Target, the copper chaperone CopZ from Bacillaceae: MKETLKVEGMTCSCCVGKVEKSINQLDGVSSIKIDVDHKEVQVSFNKETVSLGQIKEKIEEEGYKVI

Starting binder, a nanobody: QVQLVESGGGLVQAGGSLRLSCAVSGRTSSVLYLGWFRQAPGKEREFVAGINVVYDEPYVADSAKGRFTISRDNAKNSVYLQMDSLKPEDTALYYCAASLIIRSGSPLRFEDVSYWGQGTQVTVSS

Modelled complex:
């Protein structure tokens, strides 16, 4: 399963590191691509193990708004 | 909005060394990956070495492992490619590259490069 989330406030490498680390706490996430310029976080995940809602929640826990 | 200026290229004998520098300016806090590609005459531009800025993790292409070292000076917003034990097949135009994209566990891809420098020529004679 591959989904792209639009994430506001993620403007620097430090922010990117926090987001990536937070998502990687979840089992079932296989890859992460982050594009700062387009404000996108693309995740590949096993939908039987983790949900898009859980991924969104992890990003929002770091203080970044998912649109 | 990211500018890359390469320096340090030149002519060198086989077995010699060169150090390439790339000064990075502009929107530098958004840069996620910095690296070097090279293009020899008649060949495609290929990855040489790069640093994942998020984790400060270097990657070196197999053709350059053990001979080339990449490093970064955060205070100077610069990236360096130390090239040792140079061979004639290392002759190429070397480009600094910057990306605003990161992929977990992956070296910098050509298609992800957002900004290129002008290139600096490295010529290795036998």

The site covered a helical stretch of the target (Ser13, Val16, Gly17, Glu20, Lys21), the loop residues Thr11 and Cys12, a strand from Ser31 to Asp35, and Val36 and Asp37 just beyond it. The binder's CDR3 ran along that strand, with backbone hydrogen bonds from Leu100, Ile102 and Ser104 to the target's Val36, Ile34 and Ile32, respectively. CDR1 and CDR2 mainly met the helix and the loop before it.

Every structure and binding effect described here was computed, and none was measured. Numbering is sequential along each chain and follows no antibody scheme. Each candidate was made from the baseline, the best design up to that point, and compared with it.

The first candidate changed serine 29 to methionine and leucine 100 to glycine, and predicted binding weakened. In CDR1, Met29 lay against the target's Cys12 but gave up the backbone hydrogen bond to Ser13, and neighbouring Ser30 lost its bond to the target's Thr11. In CDR3, Gly100 kept the backbone bond to Val36 but had no side chain to rest on Asp37. Either mutation could have been responsible, and neither was kept.

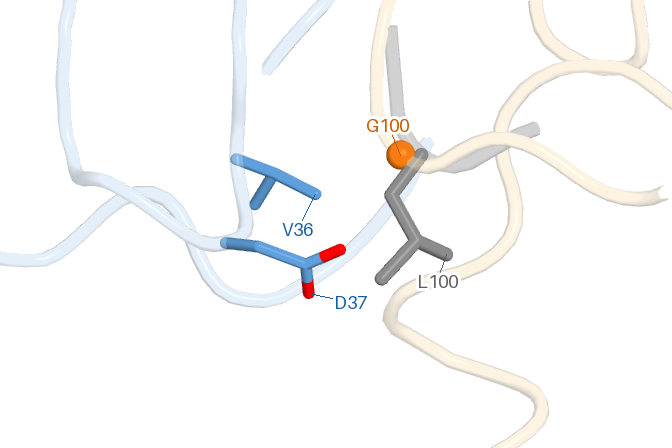
Leucine 100 to glycine beside the target's Val36 and Asp37, with the old side chain in gray, the new residue in orange and target residues in blue. Only one of the repeated predictions is pictured each time, with dashes for its possible hydrogen bonds; a bond that most other predictions lack is treated as absent in the text.

Mutating isoleucine 101 to leucine and arginine 103 to tyrosine was estimated to diminish binding greatly. Ile101 had packed against the target's Lys33 and Asp35, and Arg103 against Lys33 despite their shared positive charge. The candidate could not be placed reliably on the target, so any benefit from removing that repulsion went unseen. The baseline stood.

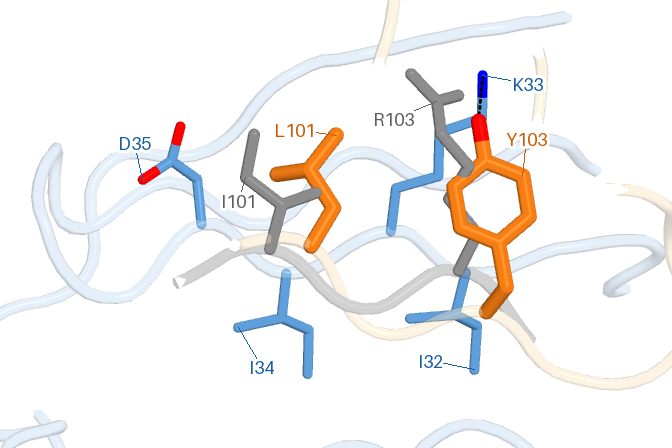
Isoleucine 101 to leucine and arginine 103 to tyrosine, along the target strand from Ile32 to Asp35.

Following arginine 27 to methionine and serine 104 to alanine, the complex showed severely impaired binding in the prediction. Methionine could not replace the salt bridge from Arg27 to the target's Asp37, and alanine lacked the hydroxyl with which Ser104 had reached the backbone of Ile32. No dependable binding mode emerged to tell these losses apart, and the pair was dropped.

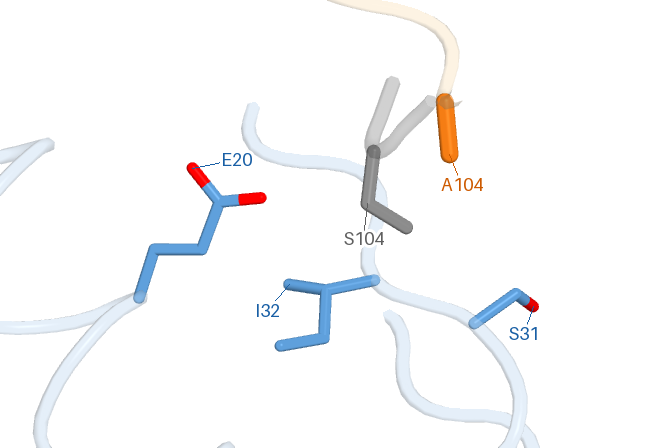
Serine 104 to alanine, overlaid on the earlier pose, near the target's Glu20, Ser31 and Ile32.

Incorporating serine 29 to aspartate left the expected affinity about the same. Asp29 made the same backbone hydrogen bond to the target's Ser13 that serine had made. That contact ran through the main chain, which probably explained why the added charge mattered so little. The baseline retained serine.

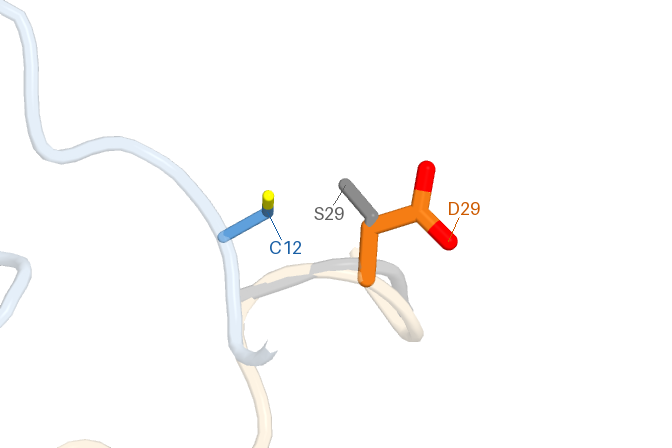
Serine 29 to aspartate next to the target's Cys12.

Taken alone, serine 104 to asparagine gave a candidate predicted to bind about as tightly as the baseline. Asn104 preserved the main-chain and side-chain hydrogen bonds to the backbone of the target's Ile32, and also brushed Ser31 and Ile32. Another small polar residue could apparently do the same job, but the extra contact brought no clear gain and was not adopted.

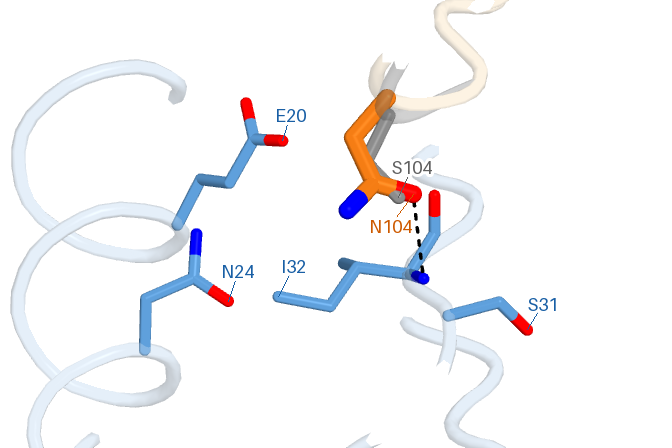
Serine 104 to asparagine among the target's Glu20, Asn24, Ser31 and Ile32.

For leucine 32 to tyrosine with leucine 100 to methionine, the computed result was a loss in affinity. The binder's Leu32 had nestled against the target's Ser13, Val16 and Val36. The larger Tyr32 met Val16 and Ile34 instead, hydrogen bonding to the backbone of Ile34, and the whole binder shifted.

Met100 now lay on Lys33 and Asp35 and paired its backbone with the target's Ile34 instead of Val36, while the binder's Ile102 paired with Ile32. CDR3 had thus slid along the strand, and Ser29 and Val54 lost touch with the target's Ser13. The new arrangement seemed a poorer fit, though neither mutation could be singled out. Both were discarded.

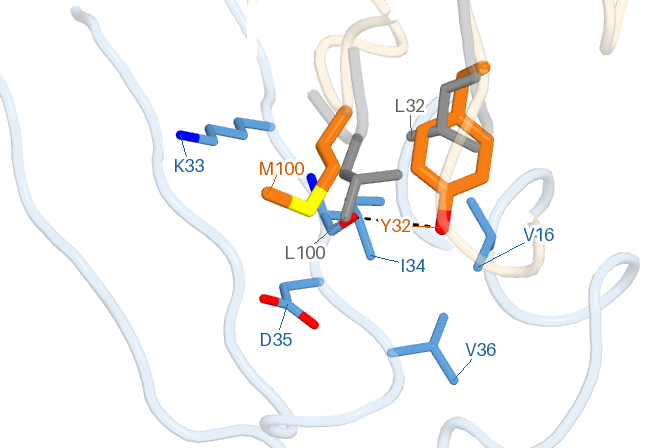
Leucine 32 to tyrosine and leucine 100 to methionine, with the old binder overlaid on the new pose, near the target's Val16 and Lys33 to Val36.

The next candidate combined tyrosine 55 to phenylalanine with isoleucine 101 to alanine, and modelled binding weakened. In CDR2, Phe55 lay against the target's Gly17, Glu20 and Lys21, but without a hydroxyl it could not hydrogen bond to Glu20. Ala101 still touched Asp35 but no longer reached Lys33. A new salt bridge from the binder's Asp112 to Lys33 apparently did not compensate, and the baseline was unchanged.

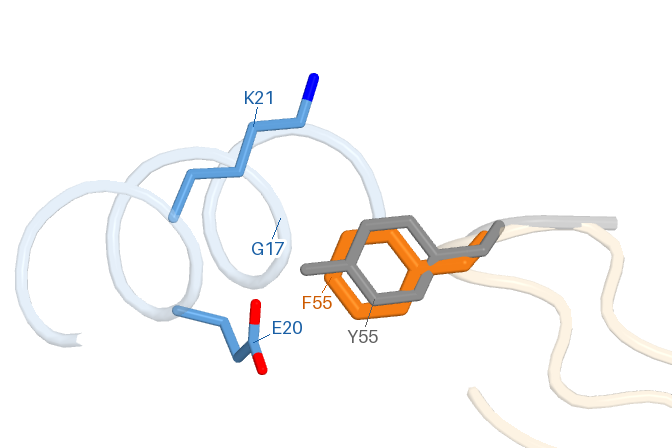
Tyrosine 55 to phenylalanine against the target's Gly17, Glu20 and Lys21.

Isoleucine 101 to aspartate was estimated to diminish binding sharply. The candidate had no reliable placement, so the explanation rested on the old contacts. Aspartate removed the hydrophobic side chain lying across the target's Lys33 and Asp35, and its charge may have been repelled by Asp35 more than Lys33 attracted it. Ile101 stayed.

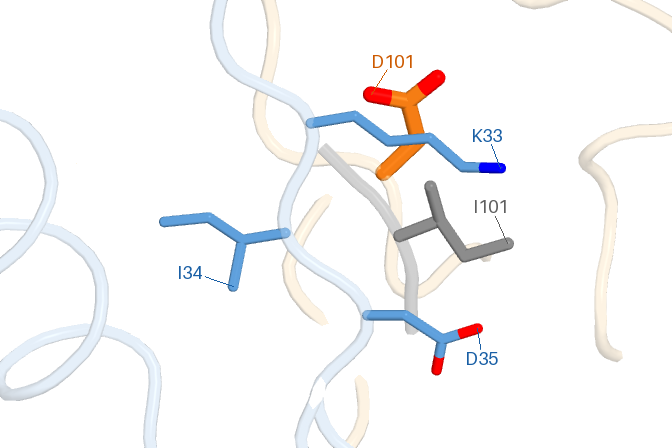
Isoleucine 101 to aspartate, overlaid on the earlier pose, opposite the target's Lys33, Ile34 and Asp35.

Following leucine 100 to phenylalanine, the complex showed improved predicted binding. Phe100 kept the backbone bond to the target's Val36 and the contact with Asp37, and added packing against Val36. The broad ring probably covered this end of the site more fully without disturbing the backbone pairing. This candidate became the baseline.

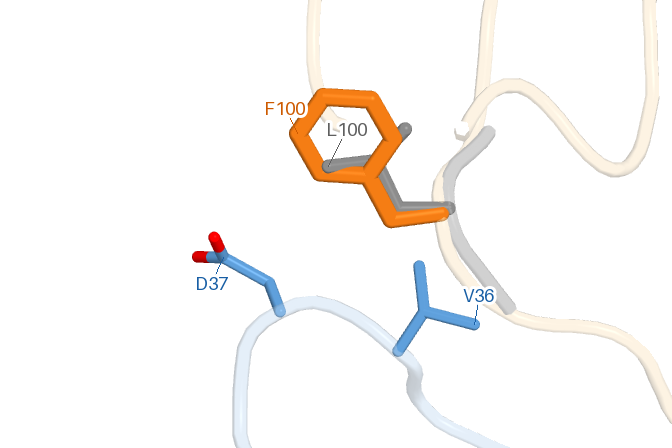
Leucine 100 to phenylalanine at the target's Val36 and Asp37.

Incorporating phenylalanine 100 to isoleucine reduced the expected affinity greatly. No trustworthy pose replaced the one in which the ring had lain on the target's Val36 and Asp37. Since leucine had been tolerated, shape was a likelier cause than size: isoleucine branches right beside the backbone and may have crowded the pairing with Val36. Phe100 was retained.

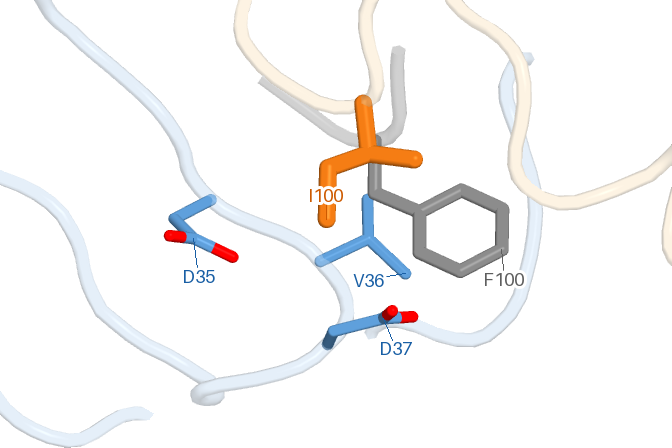
Phenylalanine 100 to isoleucine near the target's Asp35, Val36 and Asp37.

Taken together, valine 54 to phenylalanine and arginine 103 to tryptophan gave a candidate predicted to bind far less tightly. Val54 had sat against the target's Ser13 and Val16, and Arg103 against Lys33. With bulky rings at both positions, the model found no convincing complex. Crowding at either was plausible, and both mutations were set aside.

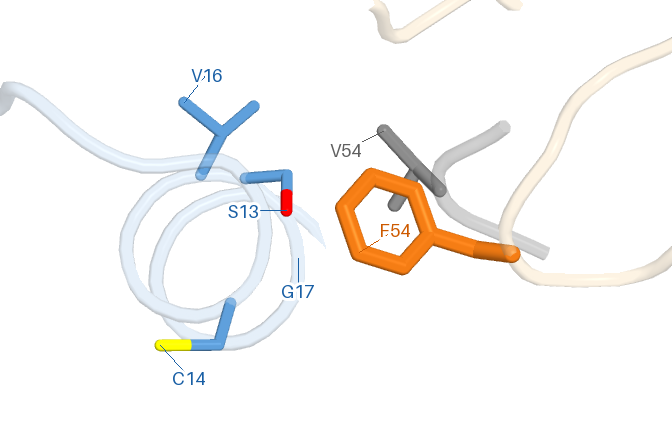
Valine 54 to phenylalanine by the target's Ser13, Cys14, Val16 and Gly17.

For valine 54 to histidine alone, the computed result was a large loss in affinity. The binding mode again became uncertain. Together with the previous candidate, this suggested that the space against the target's Ser13 and Val16 suited a compact side chain and had little room for a ring. Val54 remained.

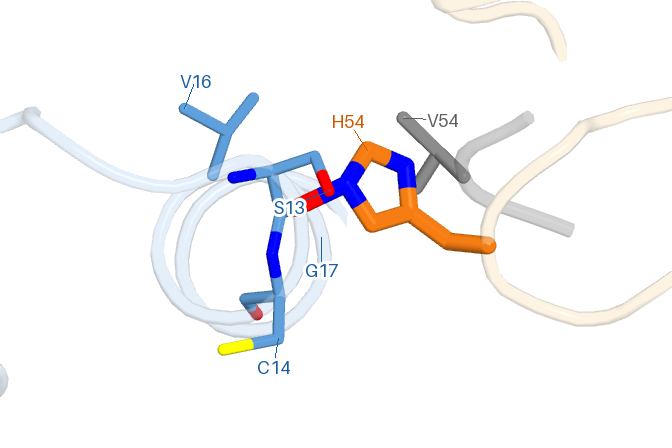
Valine 54 to histidine by the target's Ser13, Cys14, Val16 and Gly17.

The next mutation was isoleucine 102 to phenylalanine, and predicted binding improved. Ile102 had contributed only its backbone bond to the target's Ile34. Phe102 kept that bond and reached Val16, Glu20 and Ile34 with its ring, while the binder's Tyr55 gained contact with Lys21. The ring probably filled a largely nonpolar space between the target's helix and strand. It joined Phe100 in the baseline.

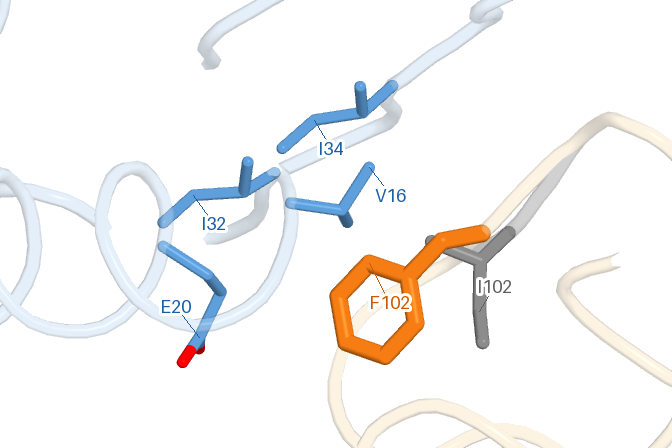
Isoleucine 102 to phenylalanine among the target's Val16, Glu20, Ile32 and Ile34.

Serine 29 to aspartate with phenylalanine 100 to lysine was estimated to boost binding. Asp29 maintained the backbone bond to the target's Ser13. Lys100 kept its backbone bond to Val36 and traded the ring's packing for a salt bridge with Asp37. Elsewhere, the binder's Tyr55 gained a hydrogen bond to the backbone of Gly17, while Arg27 lost its own bridge to Asp37 and Ser30 its bond to Thr11.

Asp29 had made little difference earlier, which pointed toward lysine as the source of the gain, although lysine was never tested alone. Both mutations were carried forward.

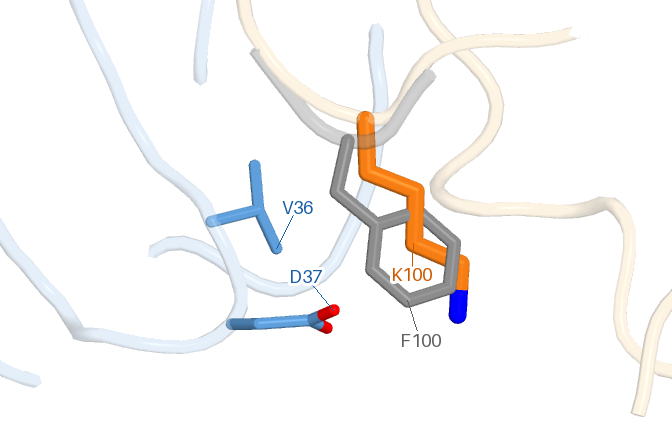
Phenylalanine 100 to lysine at the target's Val36 and Asp37.

Following aspartate 29 to asparagine and phenylalanine 102 to aspartate, modelled binding was severely impaired. Asn29 made no lasting contact with the target. Asp102 still paired with Ile34 and touched Val16, but placed a negative charge close to Glu20. The binder's Asn52 took over from Tyr55 in hydrogen bonding to Glu20, while Leu32 came away from Val36 and Val54 from Val16. Repulsion and lost packing at position 102 were a plausible cause, though not an isolated one. The baseline held.

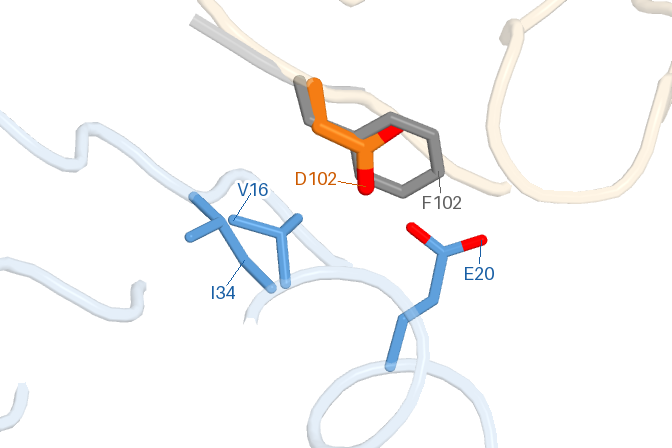
Phenylalanine 102 to aspartate among the target's Val16, Glu20 and Ile34.

Incorporating leucine 108 to proline reduced the expected affinity. Neither residue made a steady contact with the target, so the contacts did not explain the result. Proline restricts the backbone and may have altered the shape of CDR3. Leu108 was kept.

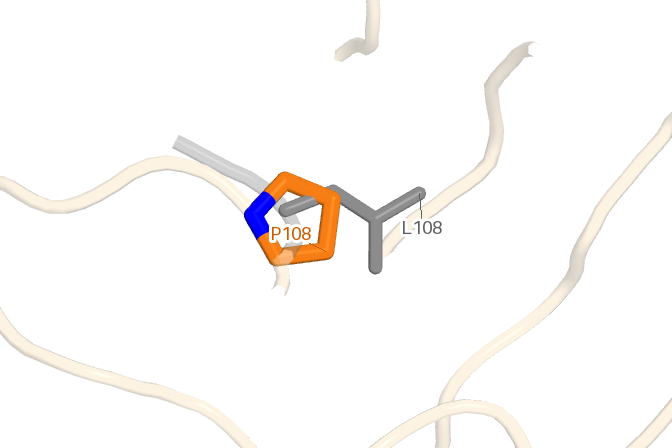
Leucine 108 to proline, with no target residue near enough to be drawn.

The best design overall carried serine 29 to aspartate, leucine 100 to lysine and isoleucine 102 to phenylalanine. It was predicted to bind far better than the starting nanobody, with a confidently modelled interface.

Final sequence: QVQLVESGGGLVQAGGSLRLSCAVSGRTDSVLYLGWFRQAPGKEREFVAGINVVYDEPYVADSAKGRFTISRDNAKNSVYLQMDSLKPEDTALYYCAASKIFRSGSPLRFEDVSYWGQGTQVTVSS

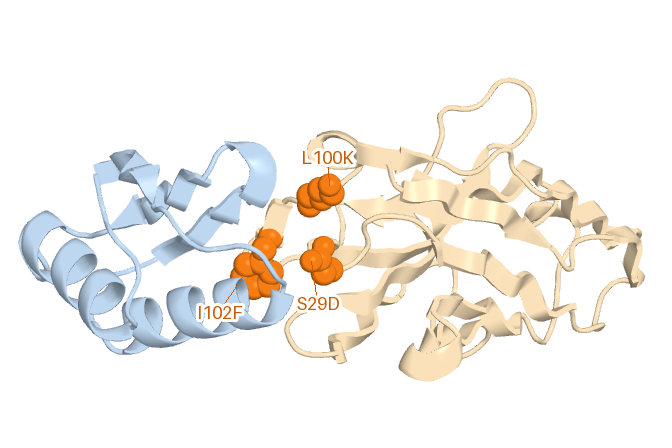
The whole final complex, with the target in pale blue, the binder in pale orange and the side chains that differ from the start as orange spheres.

For this target, the predictions favored a CDR3 whose backbone at positions 100, 102 and 104 paired with the target's Val36, Ile34 and Ile32. Position 100 did well with phenylalanine, and better with lysine facing Asp37 when Asp29 accompanied it. Position 102 favored an aromatic ring against Val16 and Glu20. Isoleucine suited position 101, serine or asparagine suited 104, and serine or aspartate suited 29. Toward the helix, the favored designs kept aliphatic Leu32 and Val54, with Tyr55 hydrogen bonding to Glu20.

The predictions argued against a ring at 54, isoleucine at 100, aspartate at 101 and proline at 108. Aspartate at 102, tyrosine at 32 and rings at 103 also looked unpromising, although each was tested only alongside another mutation.